Scientist: The target is Isochorismatase-like domain-containing protein.

Target sequence: MAHRALLVMDVQRDIVDLVDAGSGYLTRLRRAIDGARAADIPVIHVVIGLRPGRPDVSPRNRVLTHVVRDGLFAEDAPGTGIHPDVAPRDGEIVVTKRRASAFSGSDLDLVLRARGIDSLVLAGLATGGVVLSTLCQANDLDFGLTVLTDACLDTDPEVHRVLTEKLFPRWADALAVEDWLTTLAP

Starting minibinder: HRSARERRELERAIVLGQQALIVFGLPPDGSAPDTPIVRRIRRKLRRMLAPFPDSDDEFYLTVRRFVDG

Colleague: Every structure and outcome here is computed, so the rankings reflect predicted interfaces rather than measured affinities.

Scientist: How does the first trial, L16K, V23R and T35I, turn out?

Colleague: It ranks far lower, so the start remains the working design. In the binder's first helix, Leu16 lies against target Asp14 and Leu18, and Val23 against target Ile15 and Leu125. The binder's loop residue Thr35 hydrogen-bonds to the backbone of target Thr155. The variant cannot be placed reliably; adding charge beside hydrophobic residues and removing a hydroxyl may both hurt.

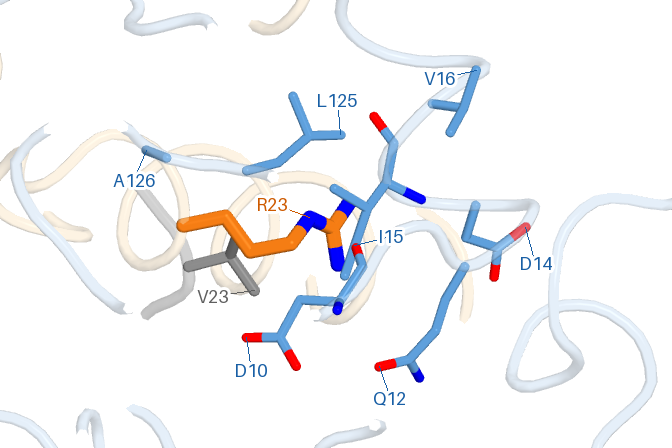
V23R is overlaid on the earlier pose near target Ile15 and Leu125, with the old side chain gray, the new one orange and target residues blue. Throughout, dashed lines are the polar contacts of just the one model drawn; only those that persist from model to model count as bonds in the text.

Scientist: What about Q19M, L21R and F24L?

Colleague: Predicted affinity decreases sharply, and no dependable pose emerges. Originally, binder Gln19 meets target Phe73, binder Leu21 meets target Val67, and binder Phe24 sits among target Ile15, Val19, Ala126 and Thr155. Leucine may underfill the ring's space, and arginine is probably a poor partner for valine.

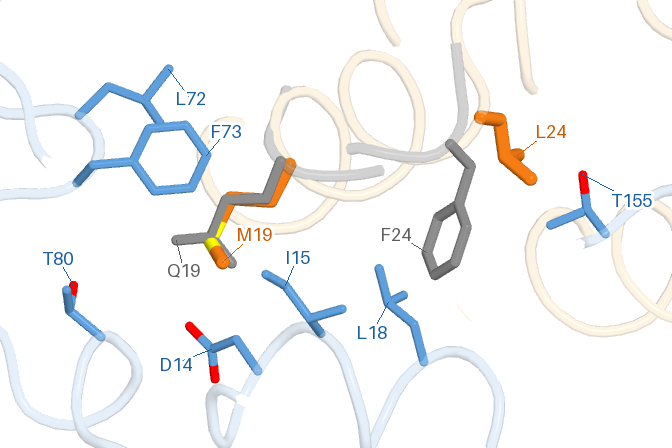
Q19M and F24L are overlaid on the earlier pose near target Ile15, Phe73 and Thr155.

Scientist: And L21V, V23M and K44H?

Colleague: These are predicted to impair binding severely. They alter the binder side chains facing target Val67, Ile15 and Leu125, plus the second helix's contact with target Leu18. The new pose is too uncertain to show which change matters.

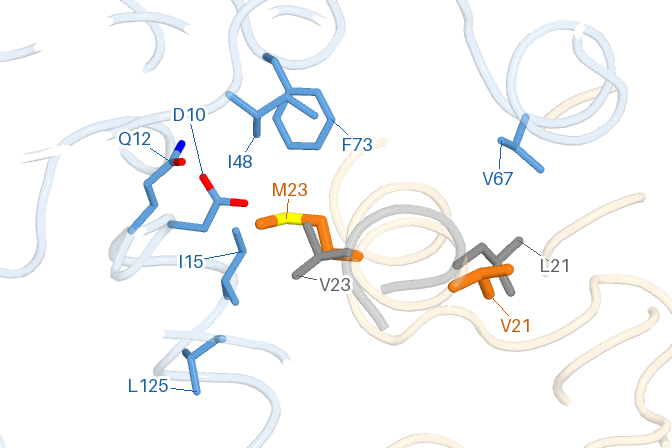
V23M and L21V are overlaid on the earlier pose near target Ile15, Val67 and Leu125.

Scientist: What happens with V15Q, Q19I and I22Y in the first helix?

Colleague: The variant ranks higher and becomes the working design, carrying all three forward. Binder Ile19 keeps target Phe73 and adds Asp14, Ile15, Leu18 and Leu72. Binder Tyr22 keeps target Val67, Val68 and Phe73 and adds Ile48, Val63 and Leu64. Binder Gln15 settles against target Leu72, which valine only grazes.

A nonpolar side chain and a larger ring plausibly cover this hydrophobic surface better, though no change is isolated. Binder Arg12 and Lys44 also gain salt bridges to target Asp14 and Asp17, respectively, while binder Thr62 loses its hydrogen bond to target His66.

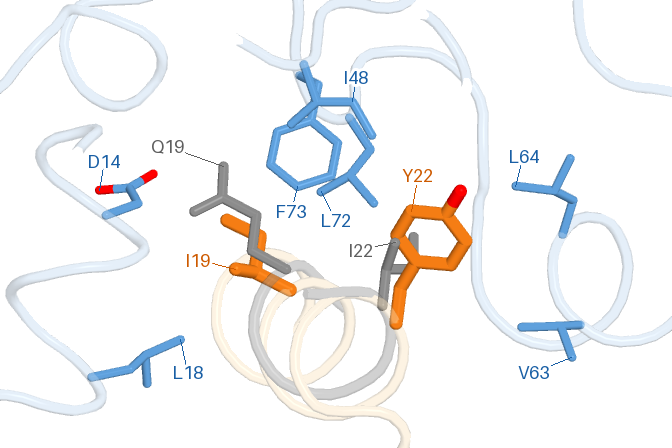
I22Y and Q19I are shown with target Leu18, Ile48, Val63, Leu64 and Phe73.

Scientist: From there, what do E11T and Q15F do?

Colleague: Predicted affinity decreases, so neither is kept. Binder Phe15 extends beyond target Leu72 to Arg69 and Gly71, but binder Thr11 cannot make glutamate's salt bridge to target Arg69. The lost charge pair may outweigh the added packing.

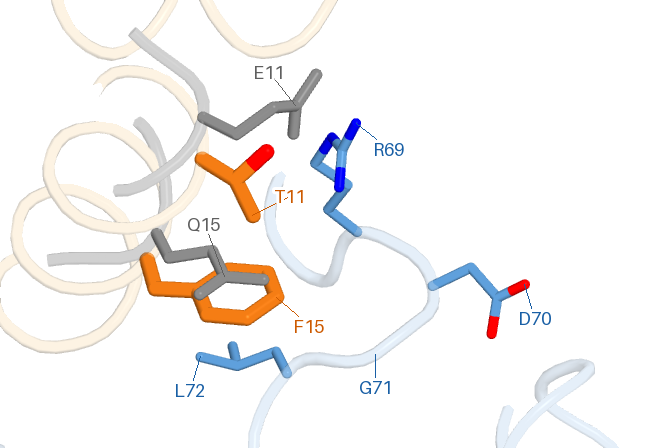
Q15F and E11T appear beside target Arg69, Gly71 and Leu72.

Scientist: How do I19W and F59D fare?

Colleague: They rank lower. Binder Trp19 hydrogen-bonds to target Asp14 and reaches Ile48 and Thr80, but leaves Leu18 and Leu72. In the binder's third helix, Phe59 covers target His66 through Arg69, whereas aspartate retains only Arg69, with a salt bridge. The new polar bonds may not repay the lost nonpolar contact.

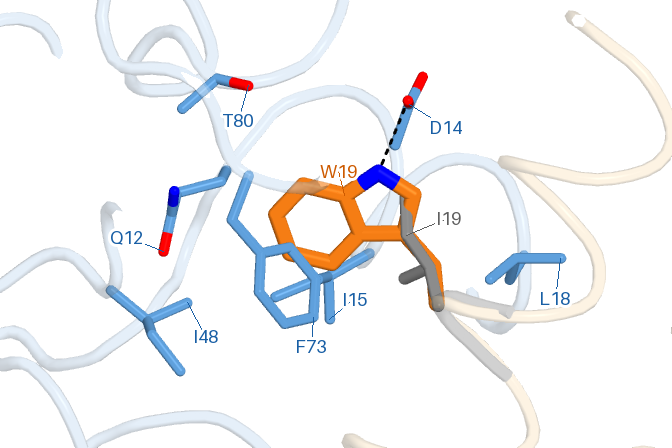
I19W is shown among target Asp14, Ile48, Phe73 and Thr80.

Scientist: What about two tryptophans, Q18W and V23W?

Colleague: Predicted affinity decreases greatly. Binder Gln18 hydrogen-bonds to the backbone of target Val67, whereas Trp18 merely brushes target His66 and Leu72. Binder Trp23 gains target Ile48 and Val63, but binder Glu11 loses its salt bridge and binder Leu21 parts from target Val67. The bulky rings may disturb how the helix sits.

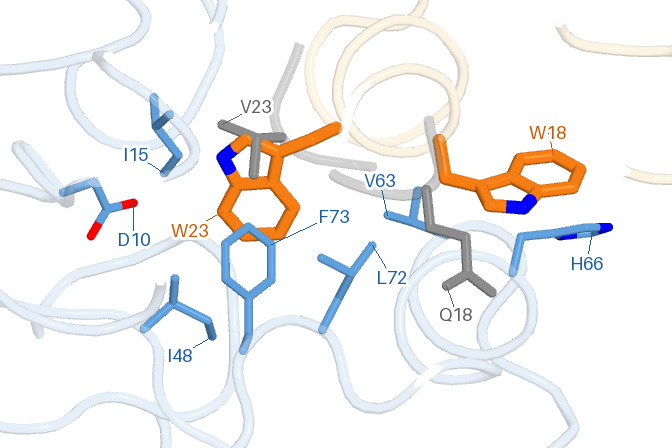
V23W and Q18W appear with target Ile48, Val63, His66 and Leu72.

Scientist: Where does the trial with I14E, P28H and V38S land?

Colleague: Far lower than the working design. Binder Ile14 only grazes target Arg69, and glutamate there brings negative charge close to target Asp70. Repulsion could explain why binder Glu11 loses its salt bridge and binder Gln18 its hydrogen bond. The binder's His28, in a loop, and Ser38, in the second helix, make no lasting target contact, but could affect its fold.

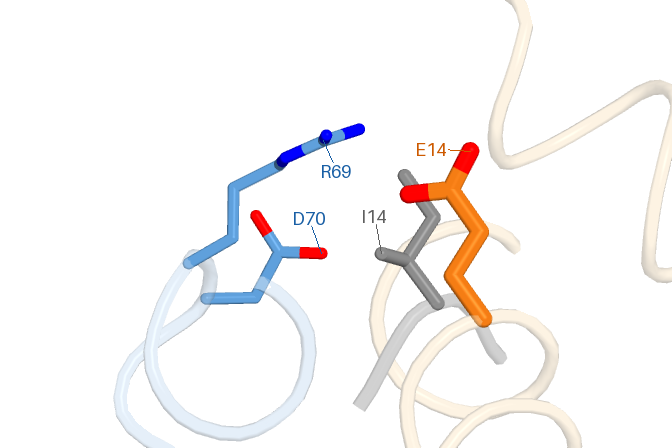
I14E is shown beside target Arg69 and Asp70.

Scientist: And I19L with F59S?

Colleague: That pair is predicted to impair binding. Binder Leu19 touches the same target residues as isoleucine, while binder Ser59 trades the ring's packing for a hydrogen bond to target Asp70. Losing the ring seems the likelier cause, although leucine's different branching could contribute.

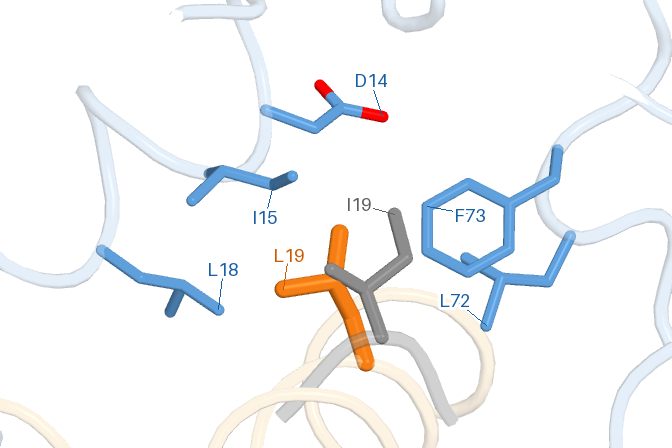
I19L appears among target Asp14, Ile15, Leu18, Leu72 and Phe73.

Scientist: What comes of E11D, Q18Y and I19Y?

Colleague: A large decrease in predicted affinity. Binder Asp11 preserves the salt bridge to target Arg69, but binder Tyr18 lacks the hydrogen bond to target Val67. Binder Tyr19 bonds to target Thr80 while giving up Leu18 and Leu72. Binder Leu21 and Tyr22 also lose target Val67, suggesting that the new rings unsettle their neighbors.

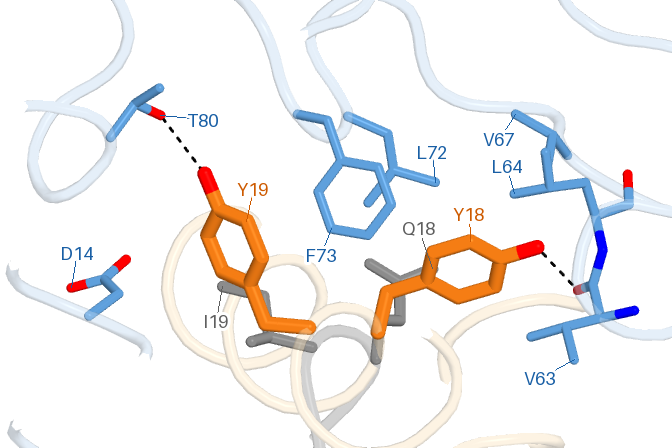
I19Y and Q18Y are shown with target Val67, Leu72, Phe73 and Thr80.

Scientist: How about I14D, A20F and F59P?

Colleague: They rank far lower. Binder Asp14 gains a salt bridge to target Arg69, and binder Phe20 contacts target Leu18, Val19 and Thr155, where alanine hardly reaches Leu18. However, binder Pro59 replaces the ring's packing with just a backbone hydrogen bond to target Arg69. That loss, or proline's tendency to disrupt helices, may outweigh the gains.

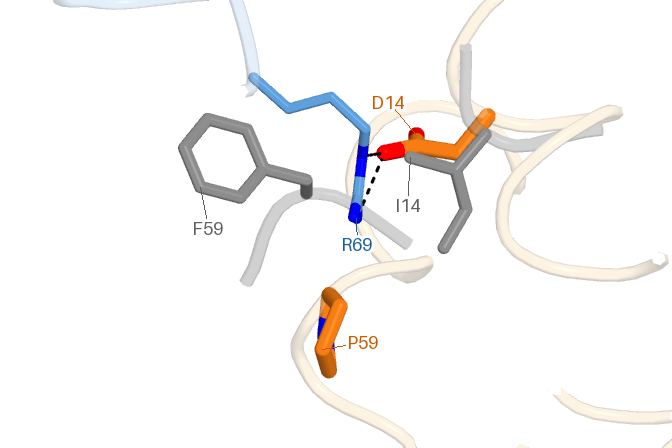
F59P and I14D appear near target Arg69, with the old binder overlaid on the new pose.

Scientist: What does I19Y do when paired with T35L?

Colleague: Together they are predicted to impair binding greatly. Binder Tyr19 loses target Ile15 and Leu18. Binder Leu35 keeps target Asp156 but loses Pro157 and, lacking a hydroxyl, the hydrogen bond to Thr155. Either change could be responsible. Every aromatic tried at binder position 19 loses target Leu18, which suggests a shape mismatch.

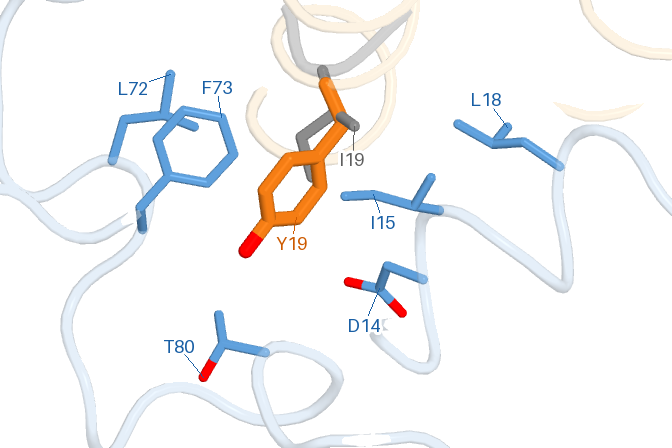
I19Y is shown with target Asp14, Ile15, Leu18, Leu72 and Phe73.

Scientist: And F24P with I37V?

Colleague: Predicted affinity decreases steeply, with no trustworthy pose. In the working design, binder Phe24 and the second helix's Ile37 both rest on target Val19 and Thr155, and the ring also reaches target Ile15, Leu18 and Ala126. Both replacements remove nonpolar bulk, and proline may also distort the first helix.

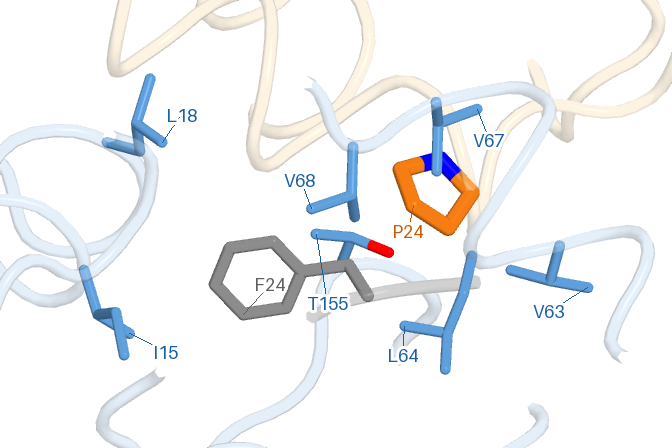
F24P is overlaid on the earlier pose near target Ile15, Leu18 and Thr155.

Scientist: What about F24S, I37K and R40T?

Colleague: This variant also ranks far lower and cannot be positioned with confidence. It puts polar and charged groups into that same hydrophobic cluster and shortens binder Arg40, which lies against target Ala21. Every replacement of binder Phe24 accompanies an uncertain pose, suggesting an anchoring role, though it never changes alone.

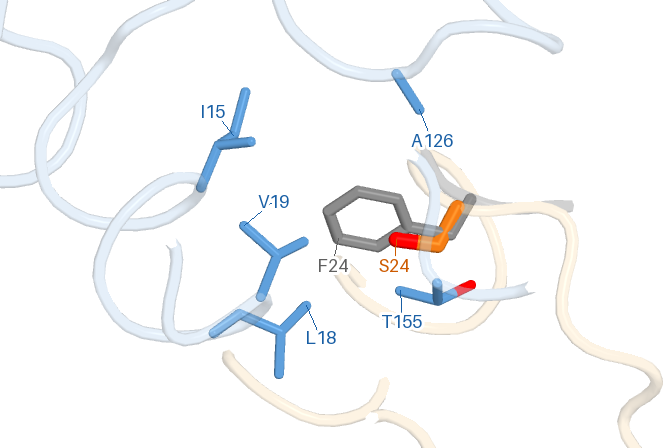
F24S appears among target Ile15, Leu18, Val19, Ala126 and Thr155.

Scientist: How do L21M and P28A compare with the working design?

Colleague: They rank about level with it and are not adopted. Binder Met21 meets target Val67 as leucine does, and neither residue at binder position 28 holds a steady contact. Binder Arg12 gains a salt bridge to target Asp17 while binder Gln18 loses its hydrogen bond, so gains and losses may cancel.

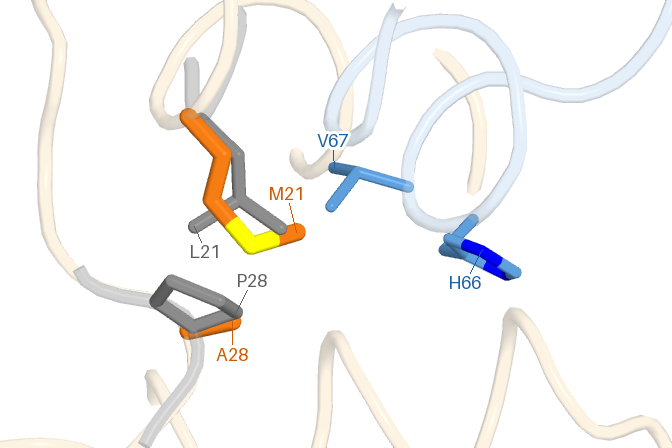
L21M and P28A are shown with target His66 and Val67.

Scientist: And L21M with T62I?

Colleague: Predicted affinity increases, and both enter the working design. Binder Met21 still meets target Val67. In the third helix, binder Ile62 only skims target His66 and Val67, much as threonine skims His66. Elsewhere, binder Leu26 gains target Thr155 and binder Arg40 hydrogen-bonds to the backbone of target Val19, while binder Leu16 and Gln18 lose some packing. The previous trial points toward T62I, but it also differs at binder position 28, and the local contacts do not explain the gain.

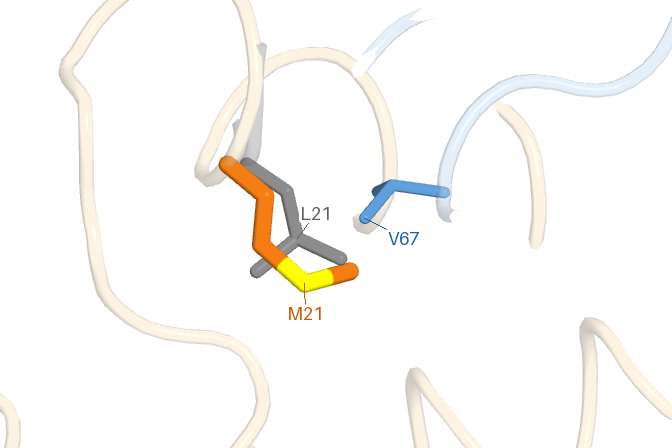
L21M appears beside target Val67.

Scientist: What do Y22F and F59Y do?

Colleague: Predicted affinity is essentially unchanged, so the working design stays. Binder Phe22 keeps target Val63, Leu64 and Val68 and adds Ile48, Leu50 and Phe73. Binder Tyr59 covers target Val67 through Arg69, just as phenylalanine does. The rings probably matter more than the hydroxyls, although opposing effects could cancel.

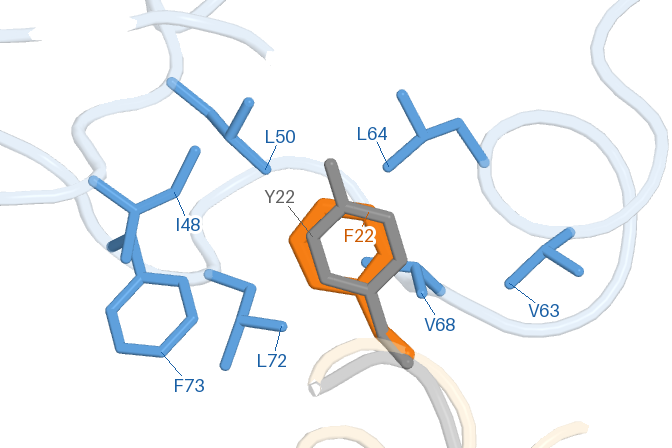
Y22F is shown among target Ile48, Leu50, Val63, Leu64, Val68 and Phe73.

Scientist: Which design is best overall?

Colleague: The one carrying V15Q, Q19I, L21M, I22Y and T62I. It ranks far higher than the start, and its interface is predicted with confidence.

Final sequence: HRSARERRELERAIQLGQIAMYVFGLPPDGSAPDTPIVRRIRRKLRRMLAPFPDSDDEFYLIVRRFVDG

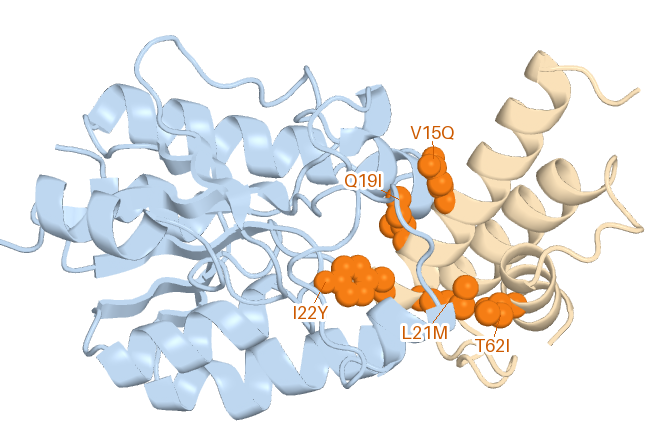
The whole final complex shows the target in pale blue and the binder in pale orange, with side chains that differ from the start as orange spheres.

Scientist: So what does this target want from a binder?

Colleague: The predictions favor a closely fitted hydrophobic face on the binder's first helix. That means branched Ile19 against target Ile15, Leu18, Leu72 and Phe73, an aromatic at 22 against target Val63, Leu64 and Val68, a compact valine at 23, and Phe24 against target Val19 and Thr155. Leucine or methionine at binder position 21, Ile37 on its second helix and an aromatic at 59 on its third extend that surface.

Around it, they favor matched polar partners: binder Glu11 with target Arg69, binder Arg12 and Lys44 by the target's acidic Asp14 and Asp17, and binder Gln18 and Thr35 bonding to the target backbone at Val67 and Thr155.

They disfavor designs with charge in the hydrophobic center, large rings at binder positions 18, 19 or 23, an acid at 14, or smaller residues at 24 and 59. These preferences are inferred from combined changes, but repeatedly, new contacts fail to raise the ranking when established packing or polar bonds are lost.